Side-chain replacements in a nanobody designed against a Nocardia DUF4254 protein

The target was a DUF4254 domain-containing protein from Nocardia, possibly a single domain of it.

Target sequence: MVGGQLLWYARDLAILHERRLVGRGGSIDTRPATVVEIERRRGELVMAIDDWVVRNVPQHRLGATLHTETIGAVIDRLAEASVRAHHALMTLDAHDDLLHSAWHHLAELADAYDDLVRDVLAGRRRLPEW

Starting nanobody, numbered sequentially along the chain: EVQLLESGGGLVQAGDSLRLSCAASGRTFSIIVMGWFRQAPGKEREFVAAISGFLGFTYYADSVKGRFTISRDNAKNTVYLQMNSLKPEDTAIYYCAALVNPDRPRVDDPEYYDYWGQGTQVTVSS

Co-folded model of the target and the binder:
């Protein structure tokens, strides 16, 4: 289960994903400097999550299967999917296939995250350190 | 299978506050939205508030915005409804609900929720 600190990092990631998705102003008003700044901040948050995981989550099981993404990268995907599902709910008709797809995608990622965390805590899976 | 258990209802005076709790158990990892609905005698069940599973995006009925706050404790799989500035019109049985099926997610429509608690009575006297 994600601790309170990780949830705050995830919420900060969601803010950045929301700004990229809906806060642009015009369809063409996404300036490269703003995009670079958002992506840099996302990278910093991903690293902060991964630092927290290294310090707080034991992974010393011989024979554990290596997972190819860090927890920070996984949480970044979840934050993006959450923002897109929320945006779809607020902007699309209830019968729109894109609304279904967005929420289905989020549900799949959430299930996969729960499985990953469970496996890591049980020592069946280990996370990359880099 | 998900089980939901509400608590915290009671009799209060207009202007008072009350906090409802909904504890989830069972296959809680499959819950994508948790919501609160209420039903006054002779009326249809109406949406109050909802919170999404991972990041906790919140949704409120217009009638409760600014007075009610939904929140979640992920470690306890528990959702709370803080109800401030209560009015006699808030008198109802309050139900907790869980949405698991993402096919047609509508947070404000009771027909889209898959599991329901037993309800807890909130009575606001003038």
């Amino acid at each position: 289960m994600v601790g309170g600190q990780l949830l705050w990092y995830a919420r900060d990631l969601a803010i950045l994903h929301e700004r990229r998705l809906v806060g642009r102003g015009g369809s063409i008003d996404t300036r490269p400097a703003t995009v670079v700044e958002i992506e840099r901040r996302r990278g910093e948050l991903v690293m902060a999550i991964d630092d927290w995981v290294v310090r707080n989550v034991p992974q010393h099981r011989l024979g554990a299967t290596l997972h190819t993404e860090t927890i920070g990268a996984v949480i970044d995907r979840l934050a993006e999917a959450s923002v897109r599902a929320h945006h779809a709910l607020m902007t699309l008709d209830a019968h729109d296939d894109l609304l279904h797809s967005a929420w289905h995608h989020l549900a799949e990622l959430a299930d996969a995250y729960d499985d990953l965390v469970r496996d890591v805590l049980a020592g069946r899976r280990r996370l990359p350190e880099w | 299978e998900v089980q939901l258990l509400e608590s915290g209802g009671g009799l209060v005076q207009a202007g008072d506050s009350l906090r409802l709790s909904c504890a989830a158990s069972g296959r809680t990892f499959s819950i994508i939205v948790m919501g609160w609905f209420r039903q006054a005698p002779g009326k249809e069940r109406e949406f109050v508030a909802a919170i999404s599973g991972f990041l906790g995006f919140t949704y409120y009925a217009d009638s409760v915005k600014g007075r009610f706050t939904i929140s979640r404790d992920n470690a306890k799989n528990t959702v709370y409804l803080q109800m401030n500035s209560l009015k006699p019109e808030d008198t109802a049985i309050y139900y907790c609900a869980a949405l698991v099926n993402p096919d047609r997610p509508r947070v404000d429509d009771p027909e889209y929720y898959d599991y329901w608690g037993q309800g807890t009575q909130v009575t606001v006297s003038s």

All structures here were computed rather than measured, so read every effect on binding as a prediction.

The first mutant changed L to E at position 55 in the binder's CDR2, where the leucine lay against target residues A10, A79 and S82. The predicted effect was strongly negative. The mutant could not be placed reliably on the target, probably because these small, uncharged residues offered a carboxylate little to compensate for lost water.

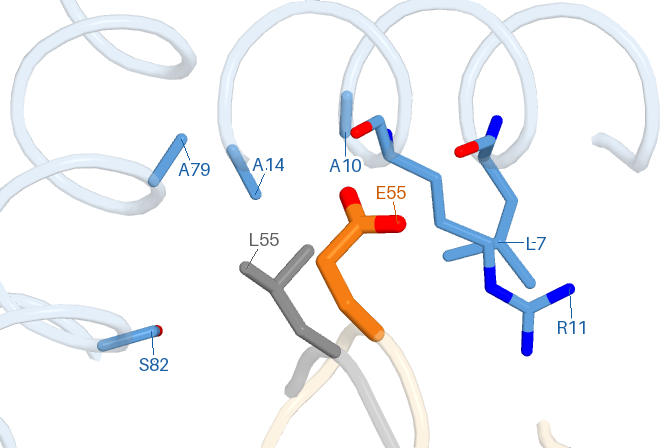
L to E at position 55 near target A10, A79 and S82, overlaid on the earlier pose, with the old side chain gray, the new one orange and target residues blue. Dashes in these pictures mark polar contacts in a single prediction; the discussion ignores those that don't recur across predictions.

Again from the starting design, F went to W at position 29 in CDR1, where the phenyl ring rested on target D114. This was predicted to impair binding severely. No dependable complex emerged, and the larger indole may have been too bulky for the site.

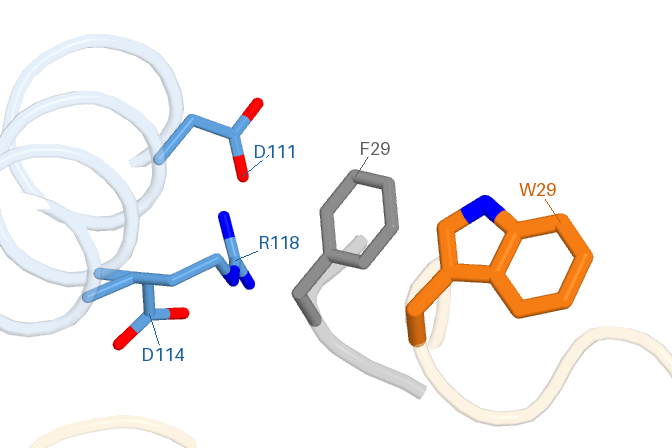
F to W at position 29, with target D111, D114 and R118.

Three CDR3 replacements came together: D to R at position 103, P to L at 105 and V to I at 107. D103 had contacted target H100 and hydrogen-bonded to it through the backbone, P105 had touched target L99 and W103, and V107 had met target L89. The predicted effect was positive, and this mutant became the reference, the design to build on and compare against. Binder R103 only grazed H100 and L105 only grazed target A94, while I107 kept L89 and the binder's unchanged R104 gained contact with H100. These contacts did not readily explain the gain, and no single replacement could be credited.

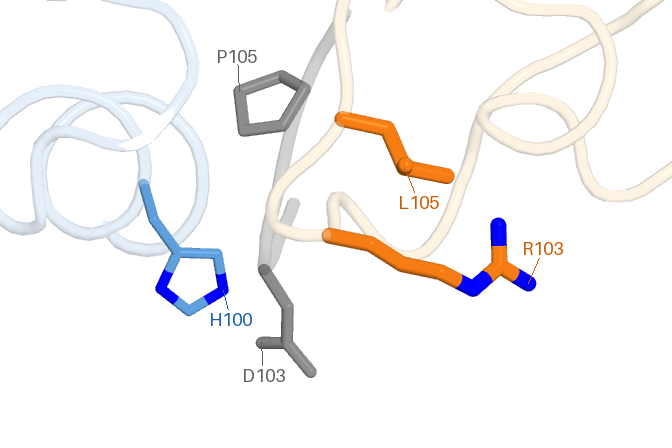
P to L at position 105 and D to R at 103 near target H100, with the old binder overlaid on the new pose.

In CDR2, one mutant combined F to D at position 54, L to N at 55 and F to S at 57. On the target, F54 had touched A10, L78 and A79, L55 had touched A10, A14 and S82, and F57 had covered S82, V83 and H86. Together the replacements were predicted to impair binding greatly. The model found no trustworthy arrangement, plausibly because so much of the loop's hydrophobic surface was gone.

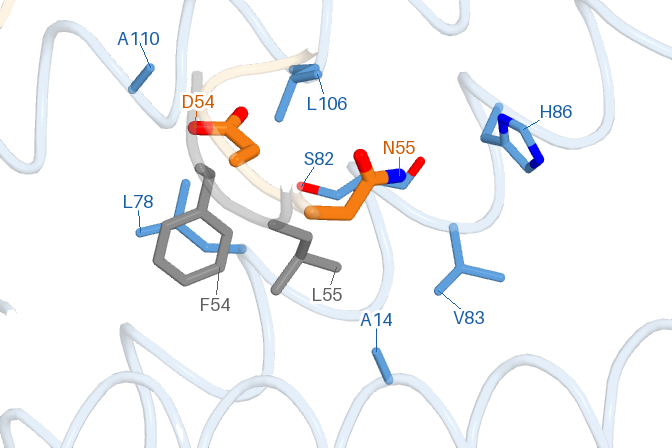
F to D at position 54 and L to N at 55, overlaid on the earlier pose near target A14, L78, S82 and V83.

Next came F to L at position 29, whose ring in the reference touched target A110, Y113 and D114. This was predicted to improve binding and was carried forward. L29 nestled against Y113, D114 and V117 and made a backbone hydrogen bond to D114. Binder R27 also gained contact with D114, I32 reached target L106, and the backbone of R103 bonded to target H100. A smaller hydrophobe probably let CDR1 settle closer, consistent with the tryptophan result.

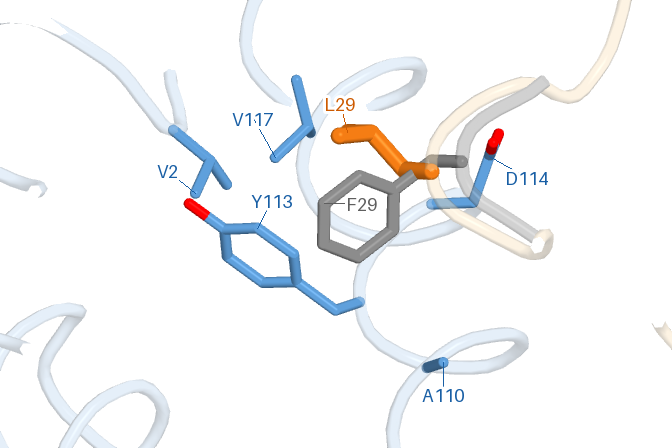
F to L at position 29, with target A110, Y113, D114 and V117.

The following replacement was S to E at position 52 in CDR2, where serine had no consistent target contact. Its predicted effect was positive, making this the new reference. E52 hydrogen-bonded to target S82 and lay against target W103, while binder framework residue N74 picked up target M1. The longer side chain apparently bridged a gap that serine could not.

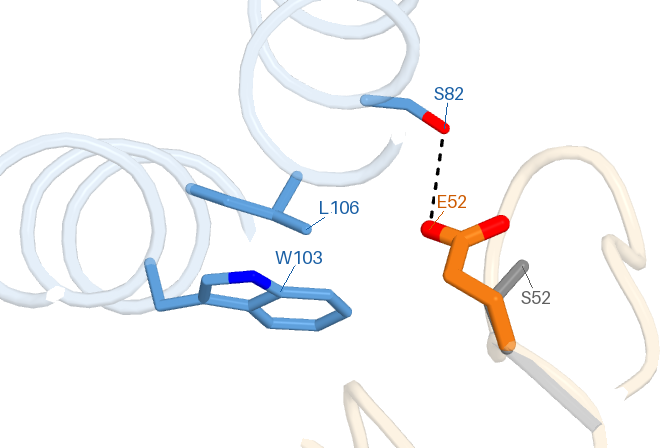
S to E at position 52, with target S82, W103 and L106.

Another CDR2 mutant carried E to F at position 52, F to Y at 54 and F to N at 57. E52 had engaged target S82 and W103, F54 had sat among target V2, A10, L78 and A79, and F57 had touched target V83 and H86. The predicted effect was heavily negative, with no credible placement. Losing the S82 hydrogen bond and adding polar groups at hydrophobic contacts could both have contributed.

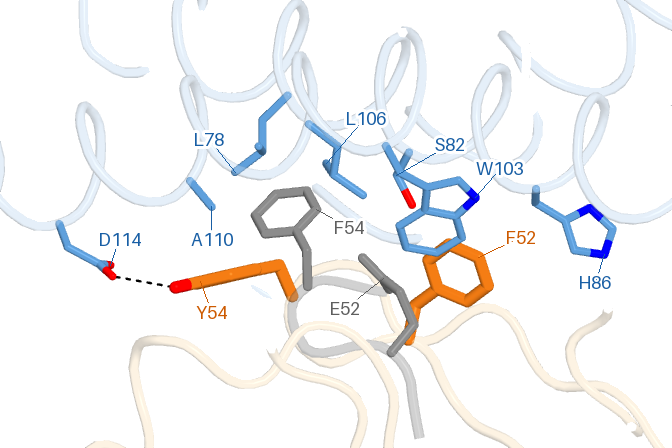
F to Y at position 54 and E to F at 52, with target L78, S82, W103 and L106.

A single replacement, F to H at position 54, altered the ring lying among target V2, A10, L78 and A79. It was predicted to impair binding substantially. H54 touched only target A110. Although binder L55 gained target A79, the backbone hydrogen bonds from binder L29 and S30 to target D114 disappeared, as did the bond from N74 to the backbone of target V2. The smaller, more polar ring seemed to seat poorly in this greasy pocket, disturbing contacts well beyond it.

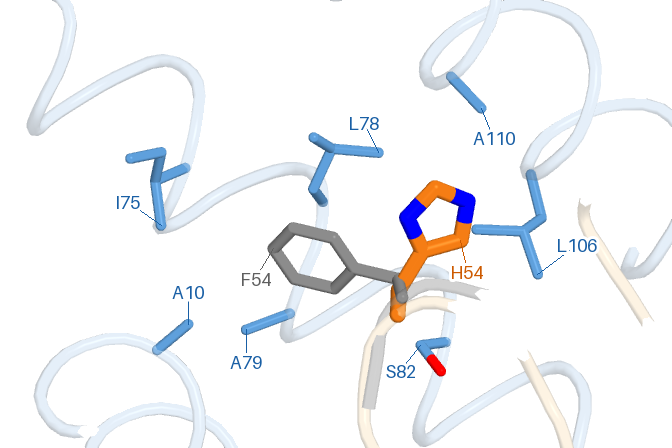
F to H at position 54, with target A10, L78, A79 and A110.

Then F to Y at position 54 was tried alone, at that same cluster of target V2, A10, L78 and A79. The predicted effect was large and negative. One added hydroxyl left the complex without a reliable model, suggesting that the pocket lacked either room or a hydrogen-bond partner for it.

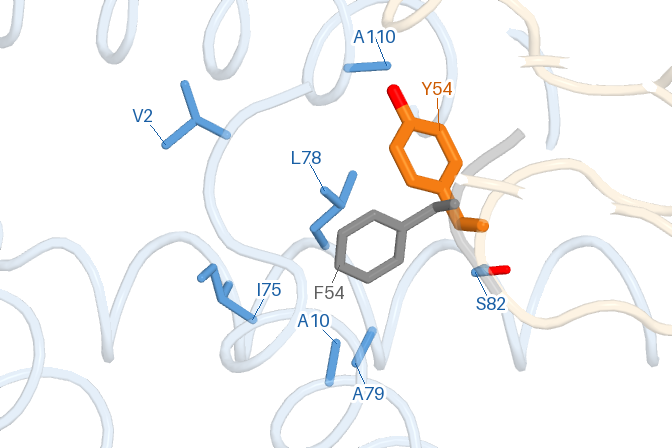
F to Y at position 54, with target V2, A10, L78 and A79.

Back in CDR1, L went to D at position 29. The leucine had contacted target M1, Y113, D114 and V117, with its backbone bonded to D114. This mutant was predicted to impair binding sharply, and its position on the target was uncertain. Aspartate likely gave up hydrophobic contact while bringing a negative charge next to D114.

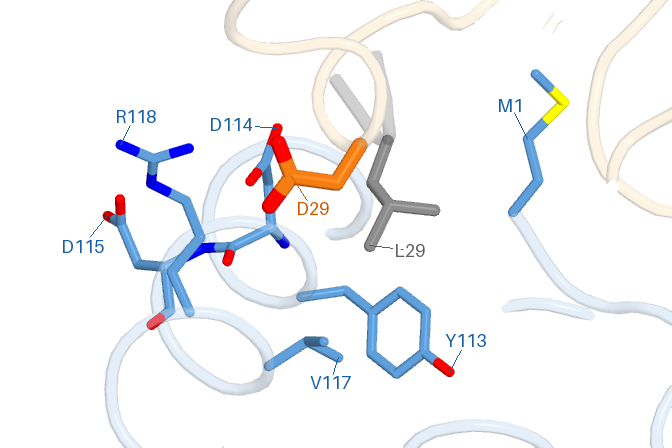
L to D at position 29, overlaid on the earlier pose near target Y113, D114, D115 and V117.

R to L at position 27 in CDR1 was combined with L to Y at 29 and F to Y at 54. R27 had formed salt bridges with target D111 and D115, bonded to the D111 backbone and touched D114, though it sat near the like-charged target R118. L29 had rested by target Y113 and V117, and F54 in its hydrophobic pocket. The predicted effect was strongly negative, and no convincing complex formed. Tyrosine at 54 had been very costly alone, so this said little about the other replacements.

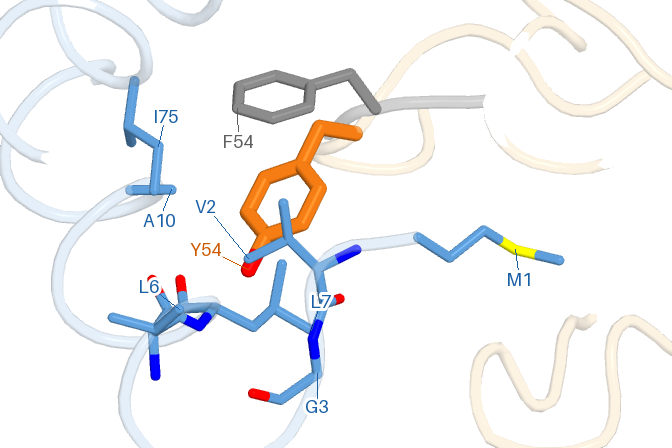
F to Y at position 54, overlaid on the earlier pose near target V2, L7, A10 and I75.

Another mutant joined F to D at position 54 with two CDR3 replacements, R to K at 104 and R to I at 106. F54 had occupied the pocket by target L78, R104 had paired with target D97 and touched H100, and R106 had met target A94. The set was predicted to impair binding greatly. No reliable geometry emerged. A charge in the hydrophobic pocket was a likely cause, though the CDR3 changes were not tested separately.

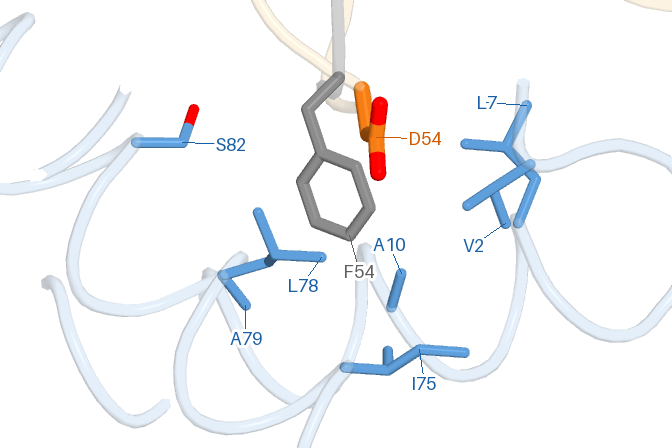
F to D at position 54, overlaid on the earlier pose near target V2, A10, L78 and A79.

With E to L at position 52, the residue replaced was the glutamate that bonded to target S82 and leaned on target W103. A large negative effect was predicted. L52 still touched both residues but could not hydrogen-bond to S82. Binder L55 gained target A79, but L29 lost target M1, and both L29 and S30 lost their backbone bonds to target D114. Filling the space was apparently not enough, and the polar link may have helped orient the whole binder.

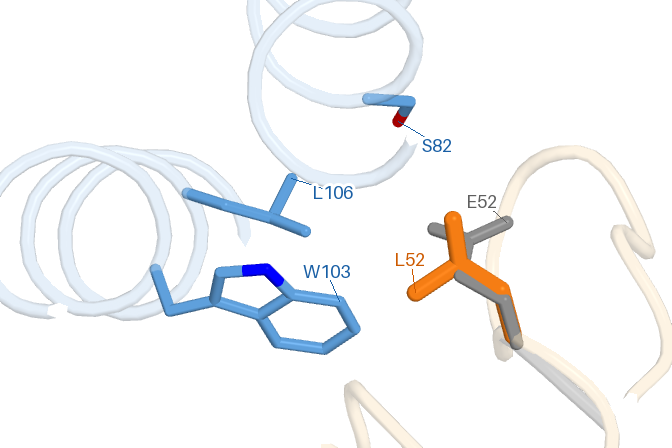
E to L at position 52, with target S82, W103 and L106.

Y to W at position 59 in CDR2 replaced a tyrosine that touched target H86 and L89 and hydrogen-bonded to H86. This was predicted to impair binding by a wide margin. W59 kept both contacts but not the bond. Also lost were binder S30's hydrogen bond to target D114, E52's contact with target W103 and R103's backbone bond to target H100. The hydroxyl probably mattered, and the wider ring may have shifted the binder.

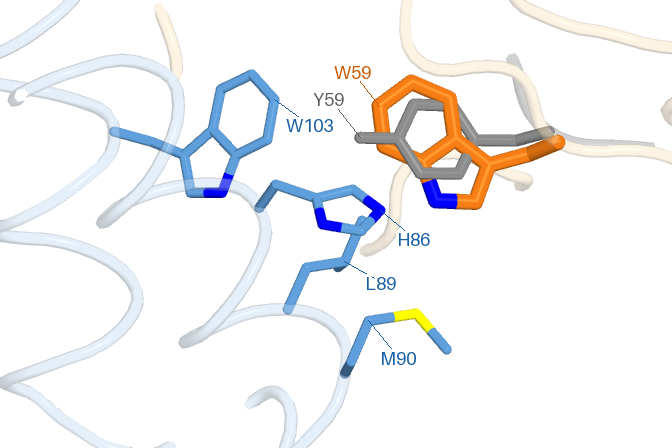
Y to W at position 59, with target H86, L89, M90 and W103.

A further CDR2 mutant had E to H at position 52, L to F at 55 and F to I at 57. On the target, E52 had engaged S82 and W103, L55 had touched A10, R11, A14 and S82, and F57 had met V83 and H86. The predicted effect was severely negative. The mutant could not be positioned with confidence, perhaps because three altered shapes no longer matched the helical surface, but the blame could not be divided.

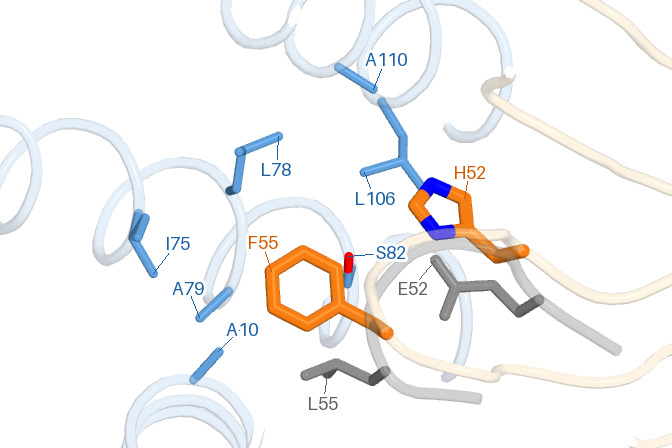
L to F at position 55 and E to H at 52, with target A10, L78, A79 and S82.

R to I at position 27 changed only the arginine paired with target D111 and D115. It was predicted to impair binding considerably. I27 made no lasting target contact. Binder Y59 gained target M90, but L29 lost target V117, S30 lost its hydrogen bond to D111, and N74 lost target M1. The salt bridges probably anchored CDR1, outweighing any repulsion from target R118.

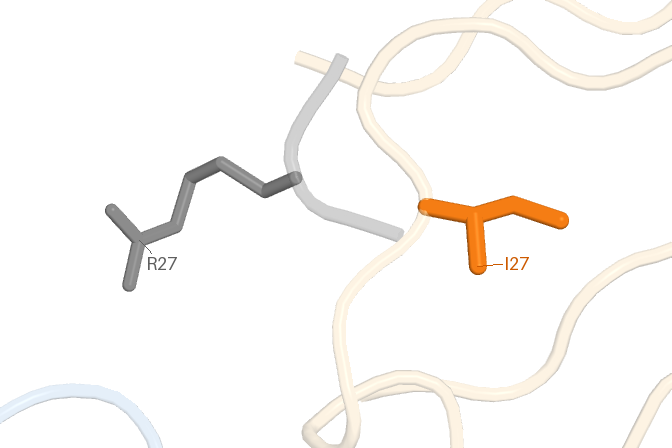
R to I at position 27, with the old binder overlaid on the new pose and no target residue near enough to draw.

R to K at position 27 was tried with I to F at 32, also in CDR1, and L to F at 55. R27 had held target D111 and D115, I32 had touched target W103, L106 and A107, and L55 had lain by target A10, R11, A14 and S82. The predicted effect was strongly negative, with no dependable placement. Lysine kept the charge but offered fewer hydrogen bonds, and the new rings may have crowded the interface. None of these replacements was tested alone.

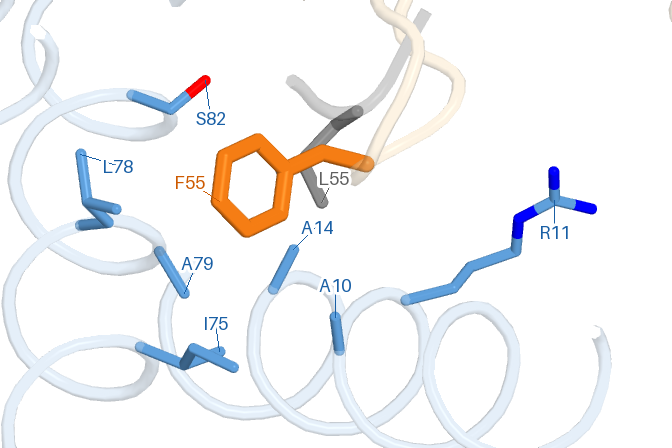
L to F at position 55, with target A10, R11, A14 and S82.

The best design was therefore the reference reached with S to E at position 52, which also carried F to L at 29, D to R at 103, P to L at 105 and V to I at 107. Its interface was modeled with confidence, and it was predicted to bind far better than the start.

Final sequence: EVQLLESGGGLVQAGDSLRLSCAASGRTLSIIVMGWFRQAPGKEREFVAAIEGFLGFTYYADSVKGRFTISRDNAKNTVYLQMNSLKPEDTAIYYCAALVNPRRLRIDDPEYYDYWGQGTQVTVSS

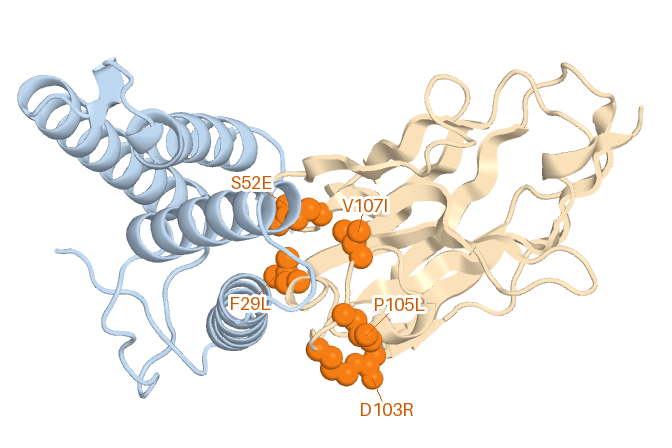
The final complex, with the target pale blue, the binder pale orange and side chains differing from the start as orange spheres.

Against this target, the predictions favored a hydrophobic center held in place by specific polar links. In CDR2 they favored phenylalanine at 54 for the pocket of target V2, A10, L78 and A79, leucine at 55 beside it, glutamate at 52 to reach target S82, and tyrosine at 59 to bond with target H86. In CDR1 they favored arginine at 27 for target D111 and D115, and a compact hydrophobe, leucine, at 29 against target Y113 and V117. Binder I32, F57 and R104 added contacts with target W103, H86 and D97 respectively, but were never varied alone, and the CDR3 replacements were supported only as a set. The predictions argued against polar rings at 54, acids at 29 or 55, tryptophan at 29 or 59, and trading the polar partners at 27 or 52 for aliphatic side chains.